# A minibinder against a host attachment protein from Alphaproteobacteria

## The starting interface

The starting design was a 69-residue minibinder, modelled along an exposed strand and the neighboring helical face of its target, a host attachment protein from Alphaproteobacteria. All structures and effects on binding described here were computed rather than measured.

Target sequence (possibly one domain of the protein): MTATKIPADALVFVGDGRKAIFLRNKGTADAPNLEVENVLEHENPSTREQSTDRPGRLYDAGPGHKSGVGYTDWHQIEEDRFAGEIAQALYKAAHKGRFDKLVVVAPPRTLGVLRKEYHKEVADRIVEEVNKDLTGHPVDKIEDVLLNH

Starting binder sequence: SDPDLEVEYDEDRGSYRIEYKGEDVIVFYIEDGGIVFYVYRWADSEVTEEIIDRAREIMREVYEEVLAQ

Computed backbone of the complex, before any changes:
Amino acid sequence: MTATKIPADALVFVGDGRKAIFLRNKGTADAPNLEVENVLEHENPSTREQSTDRPGRLYDAGPGHKSGVGYTDWHQIEEDRFAGEIAQALYKAAHKGRFDKLVVVAPPRTLGVLRKEYHKEVADRIVEEVNKDLTGHPVDKIEDVLLNH
Amino acid sequence: SDPDLEVEYDEDRGSYRIEYKGEDVIVFYIEDGGIVFYVYRWADSEVTEEIIDRAREIMREVYEEVLAQ
């Protein structure tokens, strides 16, 4: 069994196609203490925000007919776009010197898209990639999973 | 109204960014009669839920201006 070592002061990204959680290890590699620094999350406008004199459309459920783009393609476009925003957020943080080491935790599809989007400054700082979707877990559970991965 | 909320368009990504004192608050895309948007929630920052709500209002105003063109 290979445990993931989270370096002291490492940035930990935990995400999927809808939510990204950015944590900092305030502890040590052997006794991590992850604290949330930022959350990026897709959010639907409220019903009130849809009610204007001009018709608008919320992206809340499956796609309508969009010039030949199917339901699966629409969701894939949204997830790819979100991964691009994650990559941008990581690049901004790396460029500002906000972290030296990064652990990436995400399911395979999210990891795959991120690998194509990372700026070299981010990629060079990645010390571990963990193929799991942990966004729905409290921080102490995330710590436990990563220690016993 | 908060004078520290700024809106920028990113031509490379096709997205709008609303920032508060240099920190991202909302990133959004205007597409085919709708908005897709993401909210940043920074820990230990001056960006409160009230500021995020003001950013949502700005996003809607930008959307309406774009639709009017």

The binder's fourth strand ran antiparallel to the target's strand, with backbone hydrogen bonds joining binder F37, V39, R41 and A43 to target E43, E41, V39 and E37, respectively. Binder Y38 and Y40 packed against target L40, and Y38 also reached target F82. On the helical face, binder R13 and R17 formed salt bridges with target E85, binder E31 with target R81, and binder D24 with target K92. The binder's helix added a salt bridge from R56 to target E43.

Every substitution below was made in the binder. Each variant was built from, and compared with, the best design at that point, called the template.

## The paired strand and its surroundings

The variant combining D24→K, Y38→F and L67→I was predicted to reduce affinity sharply. It could not be placed on the target with confidence, so only the old contacts offered clues. Binder D24 had paired with target K92, and a lysine there would have replaced attraction with repulsion. Binder Y38, nestled against target L40, E41, H42 and F82, lost its hydroxyl, while binder L67, which had touched target R54, changed shape. The charge reversal was a plausible culprit, but it was not tested alone.

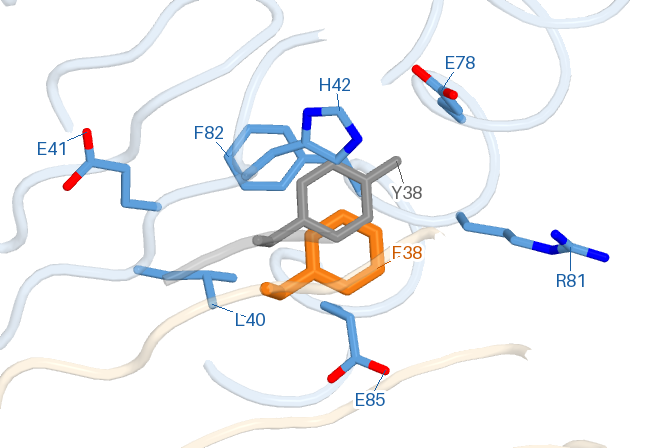
Y38→F near target L40, H42 and F82, with the old side chain in gray, the new one in orange and target residues in blue. Only one of the repeated predictions is pictured each time, with dashes for its possible hydrogen bonds; a bond that most other predictions lack is treated as absent in the text.

Relative to the template, A43→I, R56→K and Y63→P greatly weakened the predicted association, again leaving no reliable model of the complex. Binder A43 had closed one end of the strand pairing at target E37, and binder R56 had formed a salt bridge with target E43. Binder Y63 had only grazed target R57, but it lay in the helix, where proline removes a backbone hydrogen bond donor. Damage to the binder's own fold was therefore one possible cause.

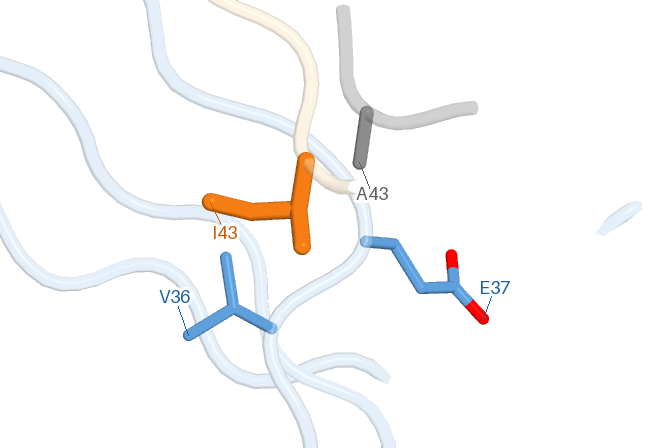
A43→I beside target V36 and E37.

The variant with V36→T, W42→Y and V47→I appeared, in the predictions, to bind much more strongly than the template. Binder V36 had packed against target Y59 and E78, whereas threonine only brushed target H42 and E78. Binder Y42 rested on target N38 as tryptophan had, and binder position 47 made no lasting contact in either form. A hydrogen bond from the backbone of binder R41 to target N38 disappeared. These contacts did not explain the gain, although threonine, shaped like valine but carrying a hydroxyl, may have suited the polar surroundings. This variant became the template, with all three substitutions retained.

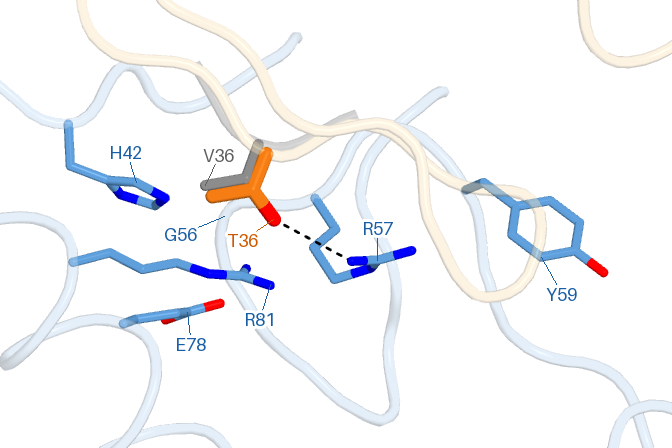
V36→T near target H42, Y59 and E78.

The T36→I variant was built on this new template and was the weaker predicted binder. Isoleucine packed against target W74, in place of threonine's light contacts with target H42 and E78. A new hydrophobic contact was thus not enough, perhaps because it brought a larger, wholly nonpolar group into a largely charged neighborhood. Threonine was kept.

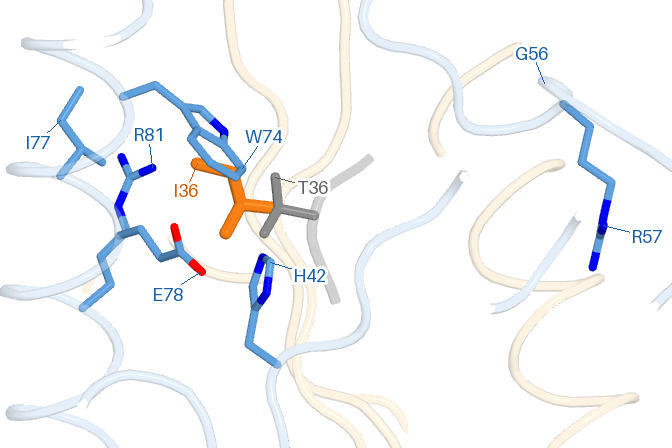
T36→I near target H42, W74 and E78.

With V39→E, the modelled interaction lost a great deal of strength against the template. The binder's backbone still bonded to target E41, and the side chain still lay against target E43, but it now placed one carboxylate close to another. Repulsion from this acidic stretch was the likely reason, and the loss of valine's preference for strand geometry may have added to it. The substitution was discarded.

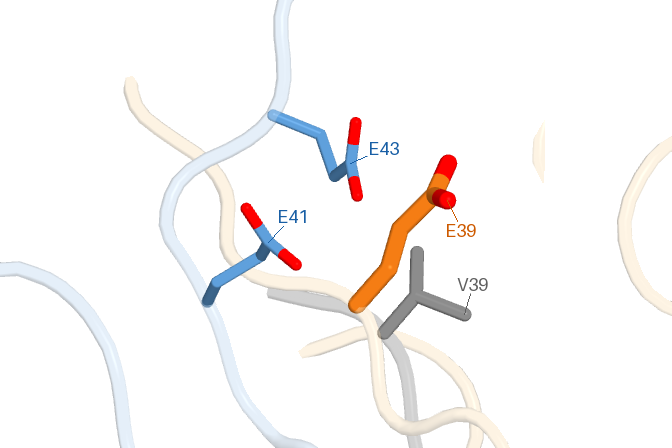
V39→E opposite target E41 and E43.

Together, D32→E and A43→V left predicted binding essentially where it was. Binder D32 had packed on target H65 and hydrogen bonded to it, while the longer glutamate found no steady partner. Binder V43 preserved the backbone pairing with target E37 and added packing on target V36. Either both changes mattered little or a loss at one loop offset a gain at the other. The template was unchanged.

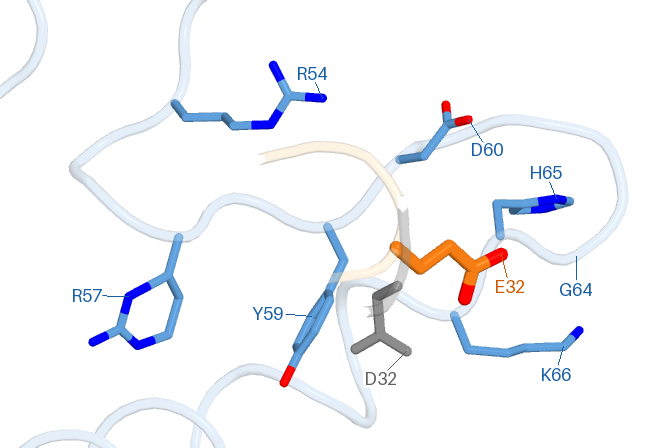
D32→E near target R57, H65 and K66.

## Charged side chains and neighboring packing

The pair R17→E and R41→K was strongly affinity-reducing in the model. Binder R17 had formed a salt bridge with target E85 and a hydrogen bond with target Q88, although it sat near the like charge of target K92. Glutamate gave up both bonds and paired with K92 instead. Binder K41 kept the backbone pairing with target V39 but lacked arginine's salt bridge to target E43. Nearby, binder Y29 and Y38 gained contacts with target E85, and binder R13 left target G84. The new contacts evidently did not compensate, though the loss could not be assigned to either substitution, and neither was kept.

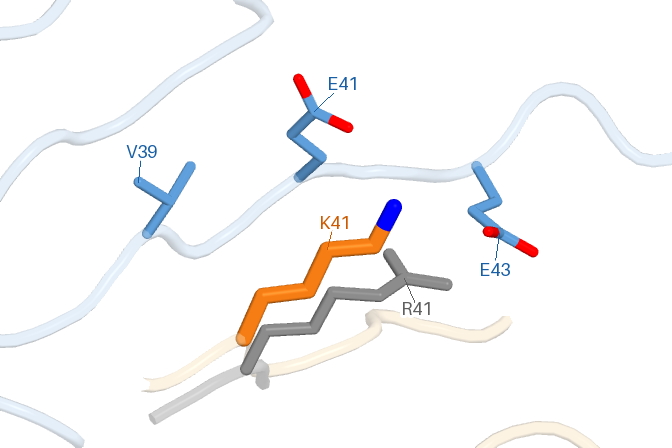
R41→K beside target V39, E41 and E43.

Compared with the template, Y29→F with R41→M markedly weakened the computed association. Binder F29 packed on target R81 just as tyrosine had. Binder M41 retained its backbone pairing and lay against target V39 and E41, but could form no salt bridge to target E43. Removing a positive charge beside acidic residues may have been costly, as may removing the tyrosine hydroxyl, and this variant could not distinguish the two.

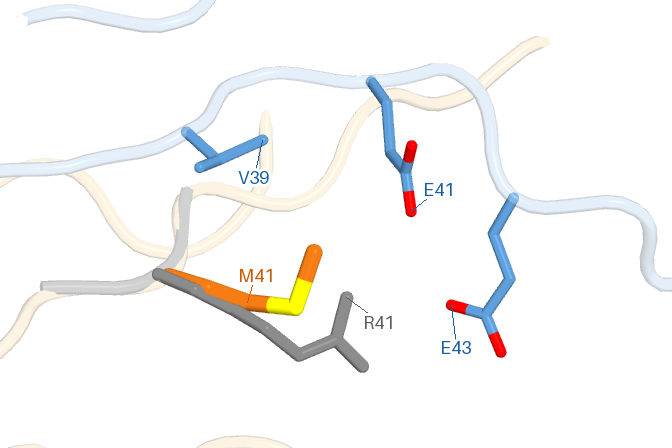
R41→M beside target V39, E41 and E43.

The T36→V variant was predicted to bind less strongly than the template. The restored valine packed on target E78, which threonine had only brushed. Because this reversion stood alone, it showed that threonine contributed to the template's advantage over the starting design. The two side chains are nearly the same size, so polarity was the likelier explanation, consistent with the isoleucine result. Threonine again stayed.

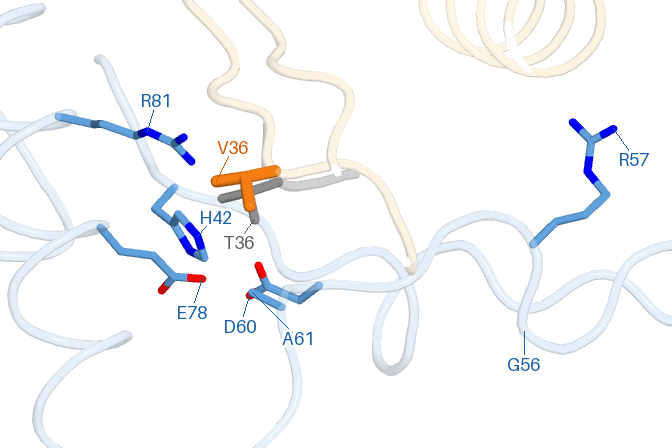
T36→V near target H42, E78 and R81.

A variant carrying R13→V, Y38→W and A43→G was by far the weaker predicted binder, and no dependable binding position emerged. Valine could not reproduce the salt bridge from binder R13 to target E85. Tryptophan may have been too bulky for the space binder Y38 occupied against target E41, H42 and F82, and glycine may have loosened the end of the pairing at target E37. Their separate effects remained unknown.

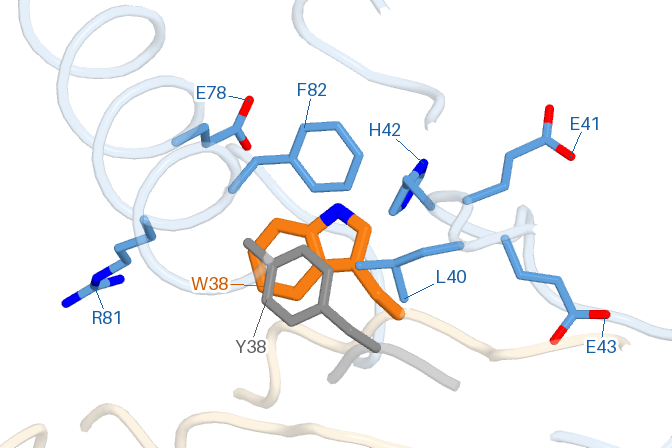
Y38→W among target L40, E41, H42 and F82.

With R13→F, R17→Q and R41→K, the computed interaction fell far below that of the template, and the binder's placement became uncertain. All three arginines had formed salt bridges, binder R13 and R17 with target E85 and binder R41 with target E43. Removing both positive partners of E85 at once was a reasonable suspect, but the lysine could also have contributed.

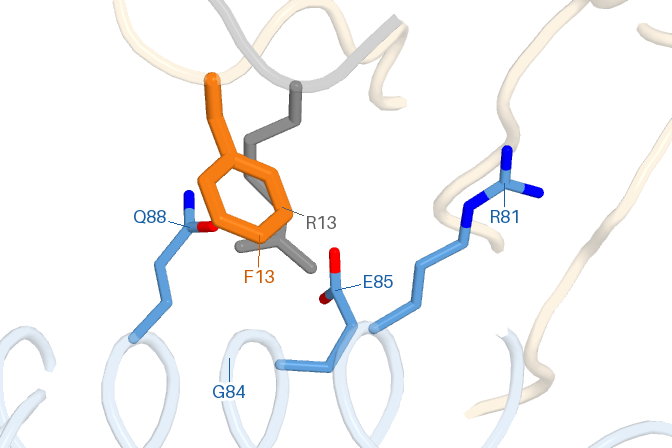
R13→F near target G84, E85 and Q88.

The single substitution M59→L pushed predicted binding steeply downward. Neither side chain made a steady contact with the target, so the contacts gave no explanation. One possibility was that branched leucine packed differently from flexible methionine within the binder, disturbing how its helix supported the binding strands. Methionine was retained.

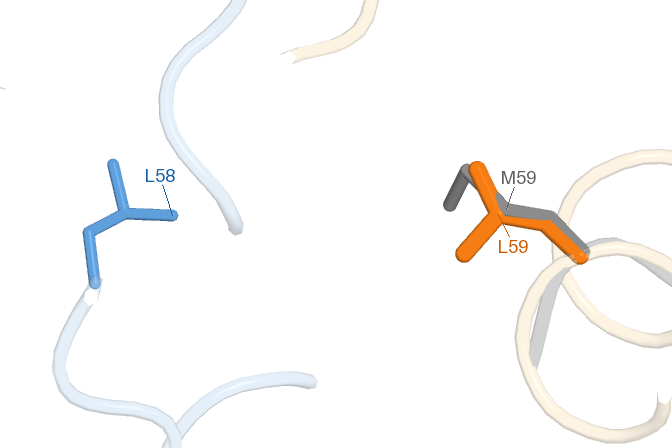
M59→L in the binder's helix, shown with target L58.

Combining R13→N with T36→Y was an affinity-reducing change in the predictions. Binder N13 merely grazed target Q88, having lost arginine's packing on target G84 and salt bridge to target E85. Binder Y36 packed against target H42 and E78, and binder Y38 gained a hydrogen bond to the backbone of target F82. The added contacts did not yield a better design, although the loss of the arginine obscured the effect of tyrosine itself.

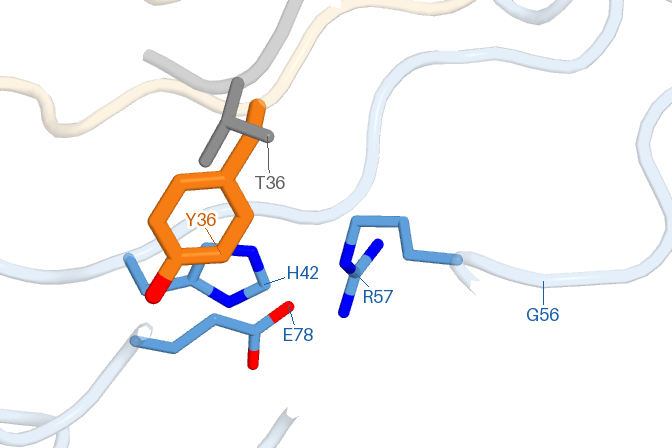
T36→Y near target H42 and E78.

## The two faces of the binder's sheet

Relative to the template, V27→L, V39→W and Y40→K severely weakened the predicted association, and the complex could not be modelled convincingly. Binder V27 had packed on target E85, and binder V39 on target E43. Binder Y40 had covered target L40 and A89 while packing against and hydrogen bonding to target E85. Lysine would have brought a charge to that nonpolar patch, and the two enlarged side chains may have crowded their neighbors.

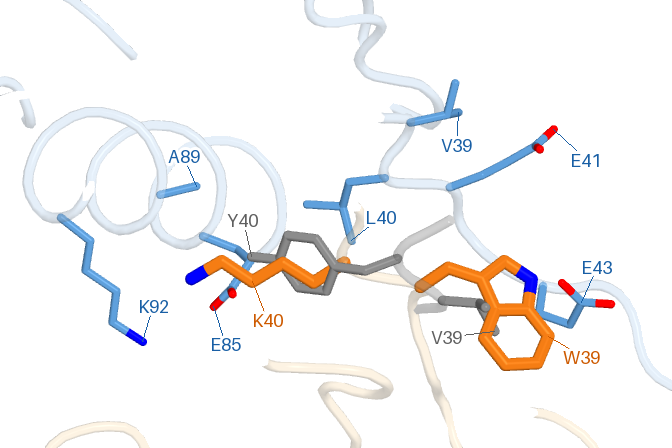
V39→W and Y40→K, with the variant laid onto the template's pose, near target L40, E41, E43, E85 and A89.

The F37→A variant seemed, by computation, to bind more strongly than the template. Alanine preserved the backbone hydrogen bonding to target E43 while giving up the ring's packing on that residue. The salt bridge from binder R41 to target E43 also vanished, which suggested that this bridge was dispensable and had not alone accounted for the earlier losses. Contacts did not explain the improvement, but removing a bulky ring may have let the strands settle together more easily. This variant became the template.

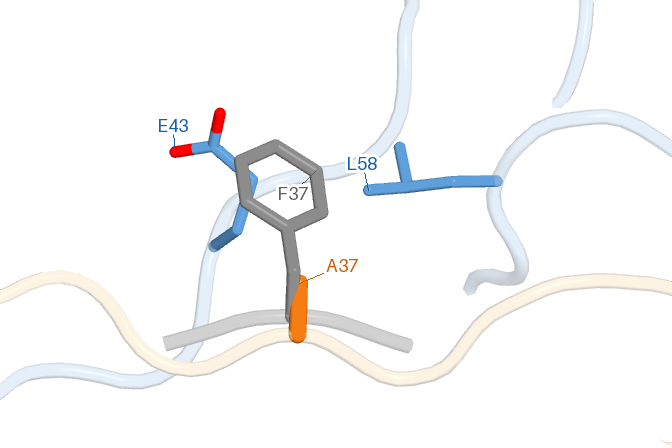
F37→A near target E43 and L58.

The next variant carried E31→T, I35→L and Y40→F, and was predicted to be neither stronger nor weaker. Binder position 31 exchanged a salt bridge with target R81 for a hydrogen bond to target D60. Binder L35 kept isoleucine's contacts with target L58 and added backbone pairing with target D60 and packing on target Y59. Binder F40 still covered target L40 and A89 but lost contact with target E85, which took a hydrogen bond from binder Y29 instead. Gains and losses may have cancelled, and the template stood.

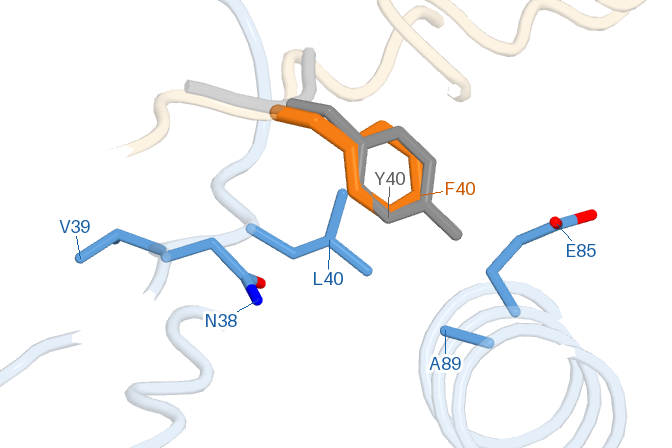
Y40→F near target L40, E85 and A89.

With V27→K and D32→Q, the modelled interaction lost much of the template's strength. Binder K27 formed a salt bridge with target E85, but the binder shifted on the target. Binder R17 lost its own bridge to E85, and binder Y40 came away from target A89. Binder Q32 also lost aspartate's faint contacts with target R57, H65 and S67. The long lysine may have disrupted an already crowded site, although it was not tested separately. Neither substitution was kept.

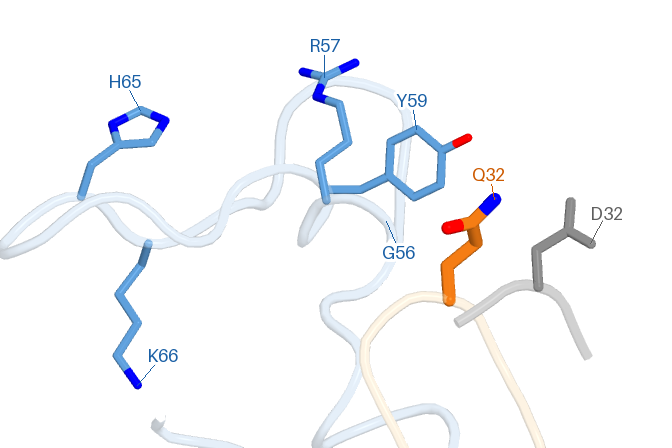
D32→Q near target R57, H65 and K66.

Taken together, R17→Y and Y40→F pushed predicted binding upward. Binder Y17 replaced the salt bridge to target E85 with a hydrogen bond and removed a positive charge from beside target K92. Binder F40 kept the packing on target L40 and A89 while releasing target E85, against which binder Y29 now packed and formed a hydrogen bond. The backbone of binder G22 bonded to target K96, and binder D24 no longer lay close to the like charge of target E85. Neutral hydroxyls may have served E85 without repelling K92, but neither substitution was isolated. Both were carried forward.

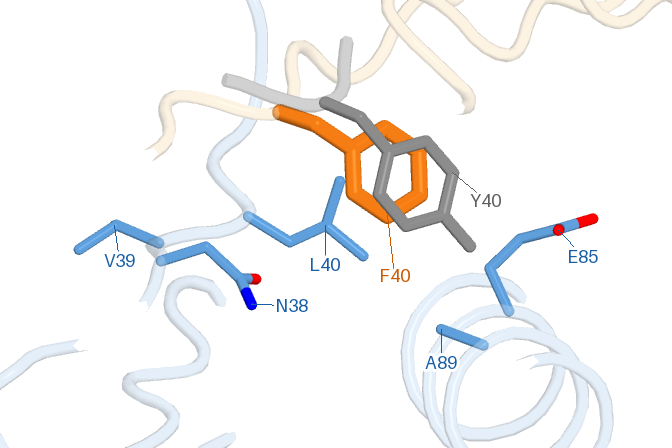
Y40→F near target L40, E85 and A89, in the variant also carrying R17→Y.

## The resulting interface

This last variant was the best overall. It differed from the start by R17→Y, V36→T, F37→A, Y40→F, W42→Y and V47→I, and was predicted to bind far more strongly, with a confidently modelled interface.

Final binder sequence: SDPDLEVEYDEDRGSYYIEYKGEDVIVFYIEDGGITAYVFRYADSEITEEIIDRAREIMREVYEEVLAQ

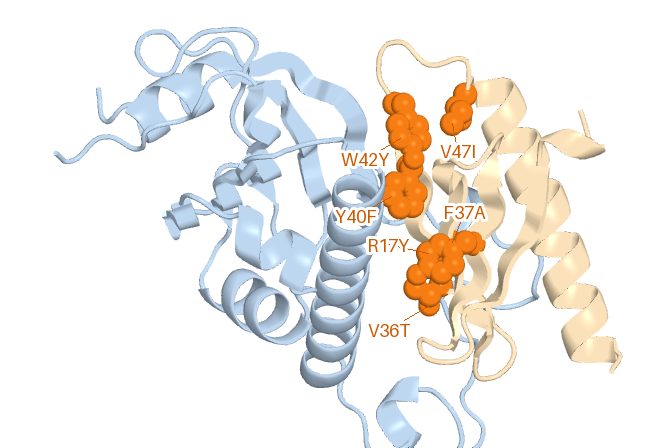
The whole final complex, with the target in pale blue, the binder in pale orange and the side chains that differ from the start as orange spheres.

The predictions favored a binder that extended the target's sheet, using the backbone at binder positions 37, 39, 41 and 43 to pair with target E43, E41, V39 and E37. Along this strand they preferred small, polar threonine to valine or isoleucine at 36, alanine to phenylalanine at 37, and valine to glutamate at 39. Aromatic rings at binder positions 38 and 40 covered the nonpolar patch of target L40, F82 and A89.

On the helical face, the favored arrangement surrounded target E85 with binder R13, Y17 and Y29, with compact binder V27 packed alongside. Acidic binder residues met the basic rim: E31 faced target R81, D24 faced target K92, and E23 faced target K96 and R98. From the binder's helix, R56 and R60 paired with target E43 and E49.

The clearest things to avoid, according to the predictions, were an acidic side chain beside target E43, a purely hydrophobic one at binder position 36, and leucine in place of binder M59. Replacing binder R13, Y38 or R41, putting lysine at binder position 24, 27 or 40, and putting proline in the helix were disfavored only in combination with other substitutions, so those warnings were less certain.